The binder covered a stretch of the receptor-like protein kinase At3g47110 from Malvaceae, possibly a single domain of the full protein. This surface ran from a loop and a short, largely nonpolar helix through an exposed strand to a region rich in polar and charged residues. The binder, an 88-residue miniprotein, laid its first helix and first strand against it.

Target sequence: MTLRNLTTDQSTLLEFKDQILDSHNVFASNWSITSSVCHWVGISCSARHGRVSVLDLSHMGLEGTIAPHLGNLSFLVSLNLSGNNFHGYLPKELAKLRRLKLLDQSYNAFDGDIPLWFGALHKIKYLILSNNNFTGTIPLTLANMSNLETLDLGAQFGSRKNSIRDR

Starting binder: MSELTEEEKKELIYEELAKELLELAKALAKTILKKDPNFSKIIIINVTAINGKPFKITLEPAKGKDGKPLEREVLLKMGDVTEKIKIK

Computed backbone of the complex, before any changes:
Amino acid sequence: MTLRNLTTDQSTLLEFKDQILDSHNVFASNWSITSSVCHWVGISCSARHGRVSVLDLSHMGLEGTIAPHLGNLSFLVSLNLSGNNFHGYLPKELAKLRRLKLLDQSYNAFDGDIPLWFGALHKIKYLILSNNNFTGTIPLTLANMSNLETLDLGAQFGSRKNSIRDR
Amino acid sequence: MSELTEEEKKELIYEELAKELLELAKALAKTILKKDPNFSKIIIINVTAINGKPFKITLEPAKGKDGKPLEREVLLKMGDVTEKIKIK
């Protein structure tokens, strides 16, 4: 039973990998079906459930986008992709990560509006989005994150449109 | 008179962002107190605005004369300004 669930995590992570350019070969070749997912670079599994609980590929010079399939890592507690060159928008499917306590996407090139669906992440304690290209208004739905301890939105909104220009 | 300078546009965006953050902080304080009336943590909302000015709000436990957290109360701090947030 546990192995079958971890096989779902494995295929999810392989879909995530397919959206990433790893120019310095720091993780992608390690992520092979010939080795246990729980021993992959950047991956930790919970001892209690044997499922992927941590994904940390921070500061690896990675480029690409976040595959929506990542929302299928239903046991994920910590997601840290900080200090890379990821771009595009954060996919709404990440709202499915109901156990997520840490989301650190800082120091990347993510854009678009700050997602309304962050409010669905009721377990989040740390939401770190600093040093990206997010724009738009700050959604009030973030107030639904009743476990929040740190919200960091620093060093962005430089391209935020002036509301007076929209008149 | 109809055109704003680039500096004036940046200041207006900063003011709008500050209002949004303050509204968020007040709403968050009420949500937290409804789930945990004995709020004991410090919450930090940090933004470096587009005009280069930092903006920081903290939510802290309100404490009574005995030093113990007051139930259903939180202090919202922004710079030198402190506002008490309460729920019934």
């Amino acid at each position: 039973m546990t192995l079958r669930n971890l096989t779902t995590d494995q295929s999810t992570l392989l879909e995530f990998k397919d959206q990433i350019l790893d120019s310095h070969n720091v993780f992608a070749s390690n992520w092979s079906i010939t080795s246990s997912v729980c021993h992959w670079v950047g991956i930790s599994c919970s001892a209690r459930h044997g499922r992927v609980s941590v994904l940390d590929l921070s500061h690896m010079g990675l480029e690409g986008t976040i595959a929506p399939h990542l929302g299928n890592l239903s046991f994920l507690v910590s997601l840290n992709l900080s200090g890379n060159n990821f771009h595009g928008y954060l996919p709404k499917e990440l709202a499915k990560l109901r156990r997520l306590k840490l989301l650190d996407q800082s120091y990347n090139a993510f854009d678009g509006d700050i997602p309304l669906w962050f409010g669905a992440l009721h377990k989040i304690k740390y939401l770190i989005l600093s040093n990206n290209n997010f724009t738009g208004t700050i959604p009030l739905t973030l107030a639904n994150m009743s476990n929040l301890e740190t919200l960091d939105l620093g060093a962005q909104f430089g391209s935020r449109k002036n509301s007076i220009r929209d008149r | 008179m109809s055109e704003l300078t680039e500096e004036e546009k940046k200041e207006l965006i900063y003011e709008e962002l500050a209002k949004e953050l303050l509204e968020l902080a007040k709403a968050l304080a009420k949500t937290i107190l409804k789930k945990d009336p004995n709020f004991s943590k410090i919450i930090i909302i940090n933004v470096t605005a587009i005009n280069g000015k930092p903006f920081k709000i903290t939510l802290e436990p309100a404490k009574g004369k005995d030093g113990k957290p007051l139930e259903r109360e939180v202090l919202l701090k922004m710079g030198d300004v402190t506002e008490k947030i309460k729920i019934k």

The structures and binding effects described here, however plausible, were computed and not measured. Each mutant was built from the best design so far, called the parent, and compared with it.

## Mutant 1: T31N

T31N, in the binder's first helix, left predicted affinity essentially unchanged. The threonine had hydrogen-bonded to the backbone of target A143 and touched target S146. Asparagine kept the bond but lost the S146 contact, which seemed to matter little. The starting design remained the parent.

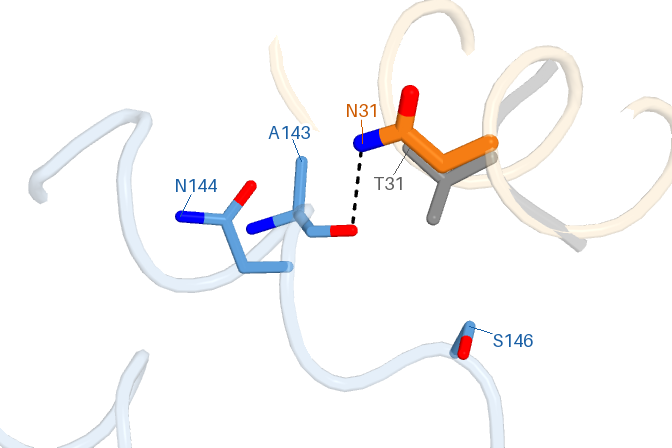
T31N near target A143, N144 and S146, with the old side chain in gray, the new one in orange and target residues in blue. These views use one predicted model apiece and draw its polar contacts as dashes; a bond that most other predictions lack is treated as absent in the text.

## Mutant 2: E6Q

Predicted affinity held steady with E6Q, early in the same helix. Neither glutamate nor glutamine made a lasting contact with the target, so removing the charge had no evident interaction to disturb. The mutation was not kept.

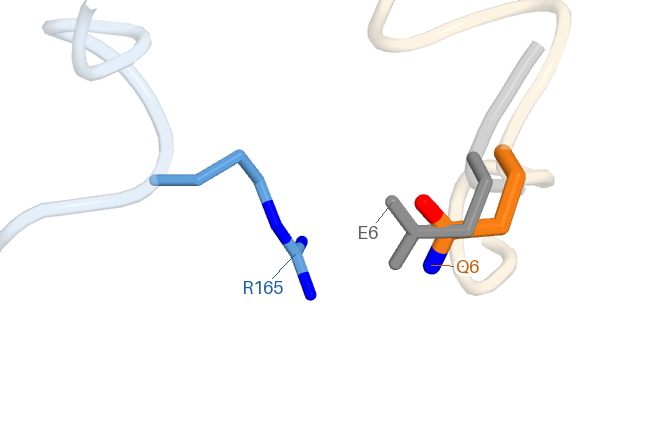
E6Q, shown with target R165.

## Mutant 3: L24Y

With L24Y, predicted affinity fell. The leucine, midway along the first helix, had nestled against target L140, L142 and A143. Tyrosine kept the last two and reached target I138 and L151, but left L140, while binder T31 lost touch with target S146. A larger ring with a polar hydroxyl probably suited this nonpolar patch less well, despite its longer reach. Leucine stayed.

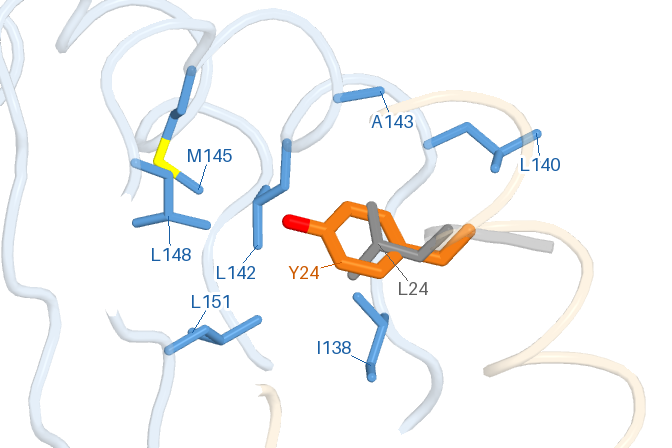
L24Y among target I138, L140, L142, A143 and L151.

## Mutant 4: K35H

K35H made no appreciable difference to predicted affinity. At this late position in the first helix, lysine had hydrogen-bonded to target S146, whereas histidine simply rested against it. Elsewhere, binder E16 gained a hydrogen bond to the backbone of target S163. The lysine's bond may have been minor, or its loss offset. The parent was retained.

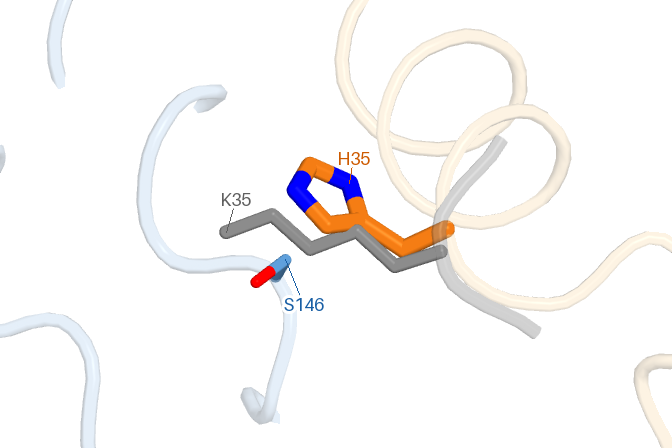
K35H beside target S146.

## Mutant 5: I45V

Shortening a side chain in the first strand with I45V left predicted affinity level. Valine, which like isoleucine is branched and suits strands, still lay against target L151. Farther away, binder L12 met target N162, and binder E16 formed a salt bridge with target R160 and a hydrogen bond to the target S163 backbone. These additions brought no net benefit, and I45V was dropped.

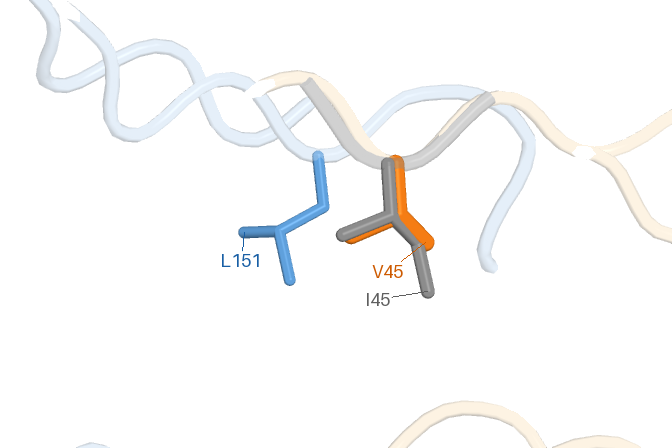
I45V next to target L151.

## Mutant 6: E23F and L28K

Predicted affinity fell sharply with E23F and L28K, both in the first helix. In the parent, E23 had only grazed target L140, while L28 sat against target A143. The mutant could not be placed reliably on the target, so its contacts were unknown. Putting a charge into the nonpolar contact at position 28 was a plausible cause, but the phenylalanine could also have contributed. Both mutations were discarded.

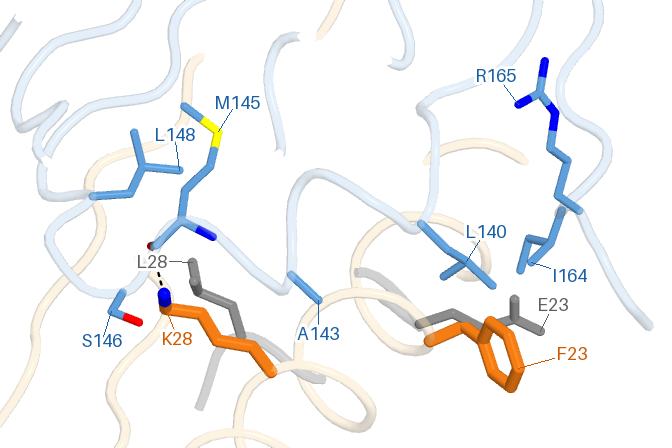
E23F and L28K, with target residues including L140, A143, M145 and L148.

## Mutant 7: K9Y and T31S

The first-helix pair K9Y and T31S had no clear effect on predicted affinity. Lysine had scarcely reached target N162, whereas tyrosine hydrogen-bonded to the backbones of target R160 and N162 and leaned on target K161 and R165. Binder E16 also gained a salt bridge to target R160.

Serine at position 31, like asparagine earlier, preserved the bond to the target A143 backbone and gave up target S146. The richer set of contacts did not amount to a better design, and neither mutation was kept.

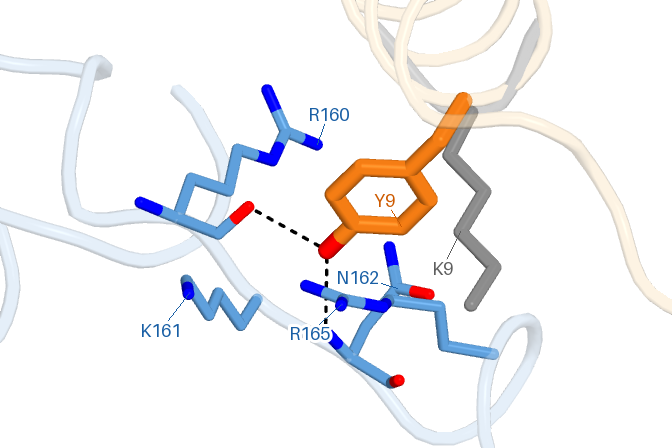
K9Y with target R160, K161, N162 and R165.

## Mutant 8: T48I

T48I, in the first strand, neither raised nor lowered predicted affinity appreciably. Both residues touched target G154 and shared a backbone hydrogen bond with target A155. Such a bond does not use the side chain, which probably explained why a methyl-bearing branch could replace the hydroxyl. Threonine was retained.

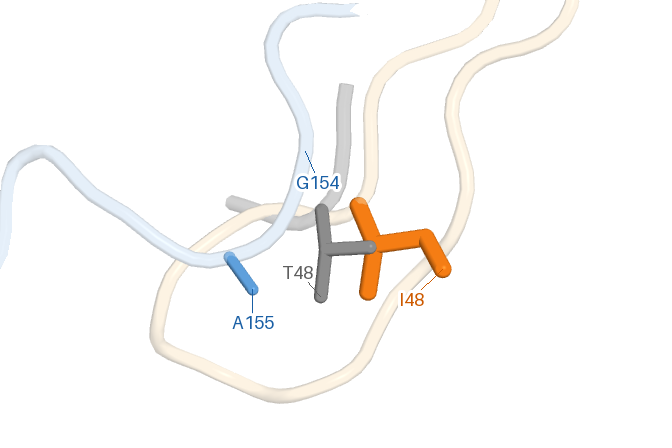
T48I alongside target G154 and A155.

## Mutant 9: K9A and A27R

Predicted affinity stayed about the same when K9A and A27R were combined in the first helix. Position 9 traded a faint contact with target N162 for an equally faint one with target I164. A27 had only skimmed target L140 and A143, while arginine lay against L140, as binder E23 now did too. Position 27 appeared peripheral enough to accommodate a long, charged residue. The parent did not change.

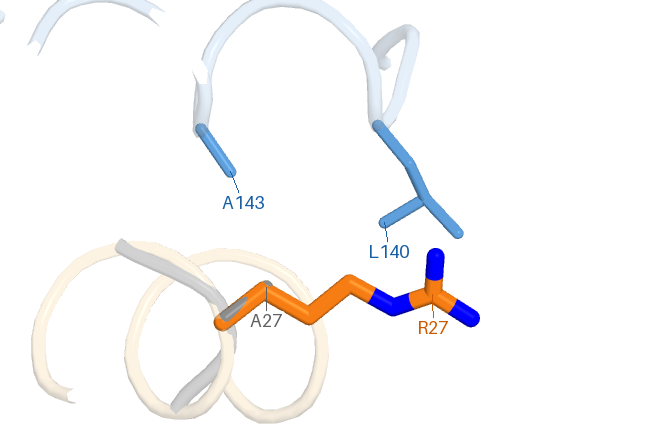
A27R near target L140 and A143.

## Mutant 10: N46Q and A49G

Predicted affinity rose with N46Q and A49G, both in the first strand. The asparagine had paired through its backbone with target L151 and L153. Glutamine kept that pairing and, being one methylene longer, also lay against target D152 and hydrogen-bonded to it. Position 49 made no steady target contact as either alanine or glycine. In the helix, binder L17 gained contact with target R160, and binder E20 packed more closely with target I138.

An amide reaching the aspartate offered a reasonable explanation, but glycine might also have let the end of the strand adjust, and neither mutation was tested alone. Both were carried forward in the new parent.

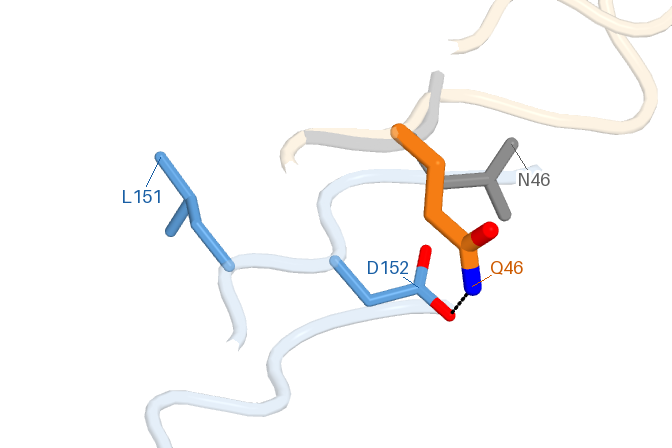
N46Q with target L151 and D152.

## Mutant 11: E20W

E20W, in the first helix, caused a large decrease in predicted affinity. The glutamate had packed against target T137 and I138, hydrogen-bonded to the I138 backbone and formed a salt bridge with target R160. Tryptophan retained only the T137 contact, and binder I13 and L17 both lost R160. The carboxylate had apparently held the arginine where these neighbors could meet it, a role the bulky, neutral ring could not fill. The mutation was rejected.

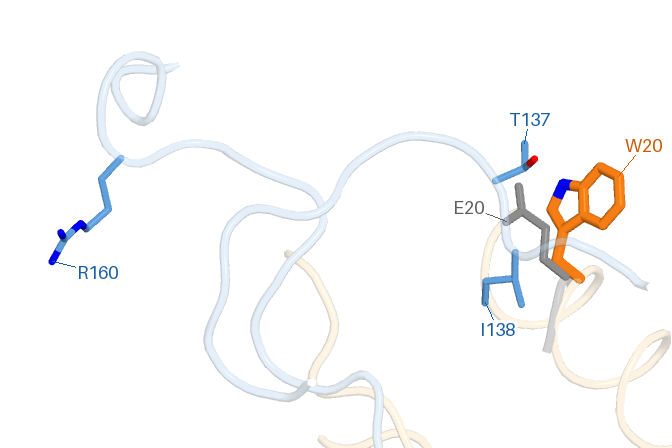
E20W among target T137, I138 and R160.

## Mutant 12: I13L and A27L

Together, I13L and A27L left predicted affinity much as it was. Leucine at position 13 lay against target R160 just as isoleucine had, consistent with either fitting the nonpolar part of an arginine. Farther along the helix, leucine at position 27 firmed up a marginal contact with target A143, without evident gain. Neither was adopted.

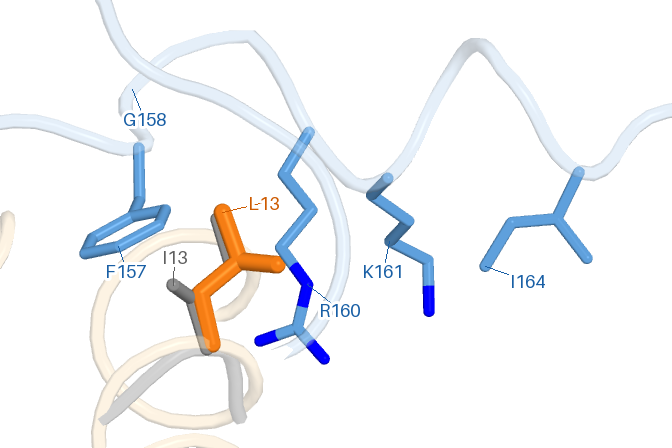
I13L, shown with target F157, R160, K161 and I164.

## Mutant 13: E20K

The charge reversal E20K was expected to reduce affinity. Lysine still touched target I138 but lost the bond to its backbone, the contact with target T137 and the salt bridge to target R160. Binder I13 and L17 again lost R160, and binder L24 lost target L140.

New contacts from binder I13, E23 and T31 to target F157, L140 and A143, respectively, did not compensate. Lysine could neither accept a hydrogen bond nor attract the arginine, which likely accounted for the decline. Glutamate stayed.

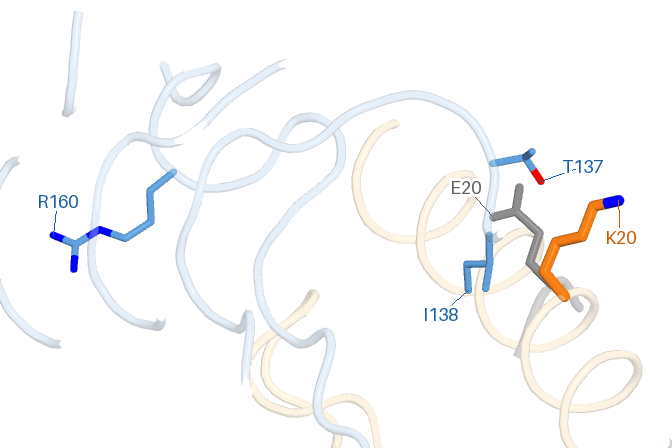
E20K with target T137, I138 and R160.

## Mutant 14: E16S

No real shift in predicted affinity followed E16S. In this parent, the first-helix glutamate rested against target S163, while serine hydrogen-bonded to target R160 instead. Although E16 had bridged to that arginine in some earlier mutants, its charge seemed dispensable, unlike that of binder E20. E16S was not carried forward.

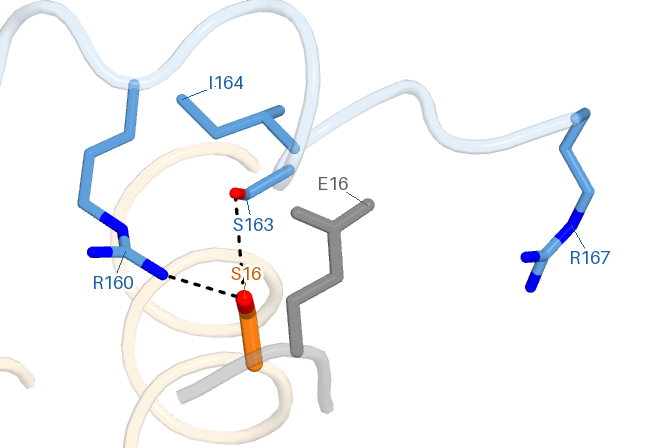
E16S near target R160, S163 and I164.

## Mutant 15: I13A and E20V

Predicted affinity decreased with I13A and E20V in the first helix. Alanine lost the isoleucine's contact with target R160. Valine touched target I138 but gave up target T137, the backbone hydrogen bond and the salt bridge. Binder L17 also came away from target I138 and R160, and binder T48 lost its backbone bond to target A155.

The result fitted the other losses of the carboxylate at position 20, though the share due to I13A could not be separated. Both mutations were set aside.

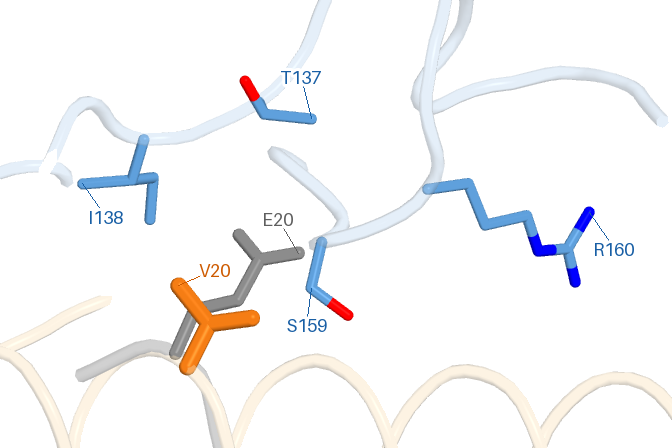
E20V beside target T137, I138, S159 and R160.

## Mutant 16: I50P

I50P, in the loop just after the first strand, was expected to enhance affinity. Isoleucine and proline both lay against target F157, so the contacts did not explain the gain. Proline restricts the backbone and may have steadied the loop next to binder G49. This mutant became the parent.

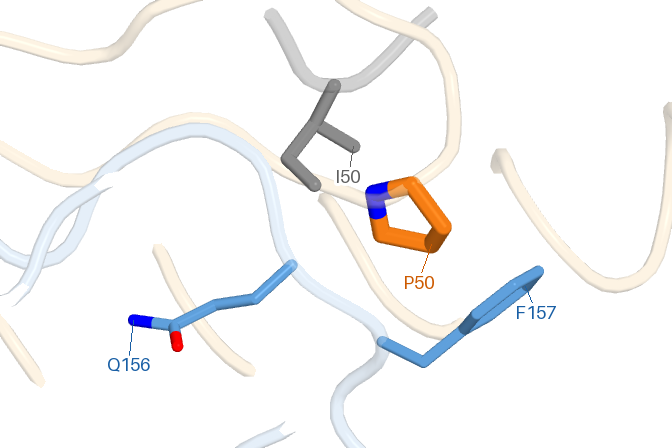
I50P next to target Q156 and F157.

## Mutant 17: T82I

Predicted affinity was indifferent to T82I, in the binder's fourth strand. The position lay away from the interface, and neither side chain engaged the target. The parent was kept.

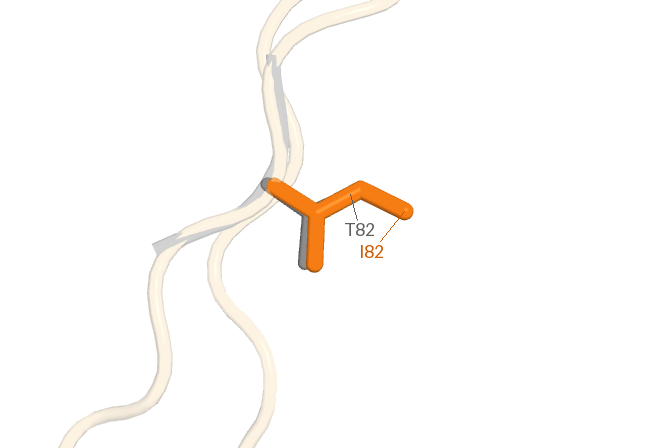
T82I, with no target residue close enough to be drawn.

## Mutant 18: T48I

Tried again on the current parent, T48I once more left predicted affinity about level. Both side chains lay against target G154 and A155, and the backbone bond to A155 persisted. Binder E16 gained contact with target N162, while binder L24 lost target L140. Position 48 again seemed to accept either branched residue, and threonine stayed.

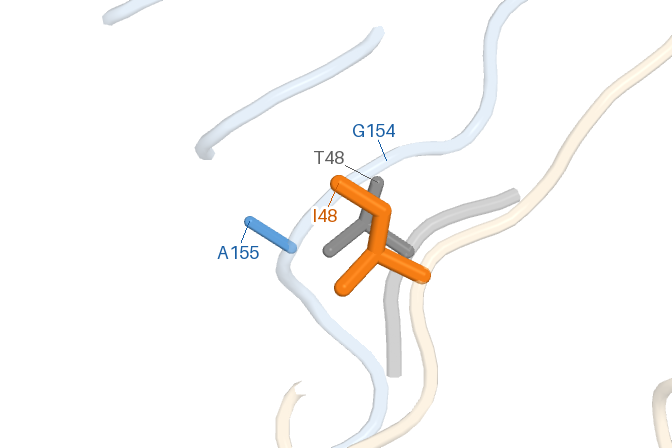
T48I in the later parent, with target G154 and A155.

## The best design and what the target favored

Mutant 16, carrying N46Q, A49G and I50P, was the best overall. Its predicted affinity was far higher than that of the starting design, and its interface was modelled with confidence.

Final binder: MSELTEEEKKELIYEELAKELLELAKALAKTILKKDPNFSKIIIIQVTGPNGKPFKITLEPAKGKDGKPLEREVLLKMGDVTEKIKIK

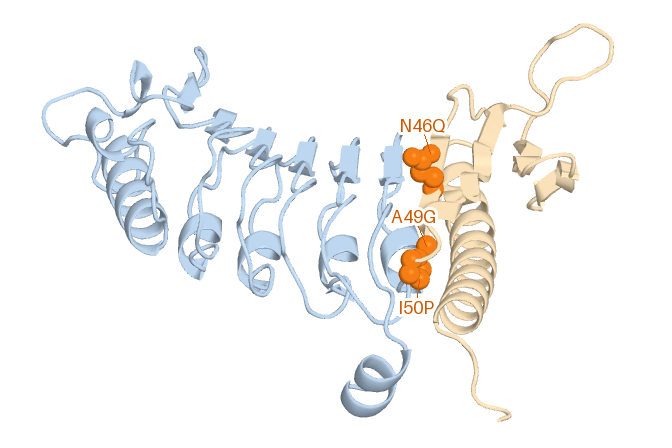
The final complex, with the target in pale blue, the binder in pale orange and the side chains that differ from the start as orange spheres.

Along the binder's helix, the predictions favored glutamate at position 20, bonded to the backbone of target I138 and paired with target R160. Aliphatic residues at binder positions 17, 21, 24 and 28 covered target I138, L140, L142 and A143, though 17 and 21 were never varied. At binder position 31, threonine, serine or asparagine could supply the bond to the A143 backbone.

Along the binder's strand, the favored designs paired the backbones of residues 44, 46 and 48 with target E149, L151, L153 and A155, and set isoleucine or valine at position 45 against L151. The predictions favored glutamine at 46, reaching target D152, together with glycine at 49, followed by proline at 50 against target F157.

The changes to avoid, by these predictions, were a bulky, basic or nonpolar replacement for binder E20, tyrosine at position 24, and the combination of E23F with L28K. Mutants that added peripheral contacts at binder positions 9 and 27 brought no clear rise in predicted affinity.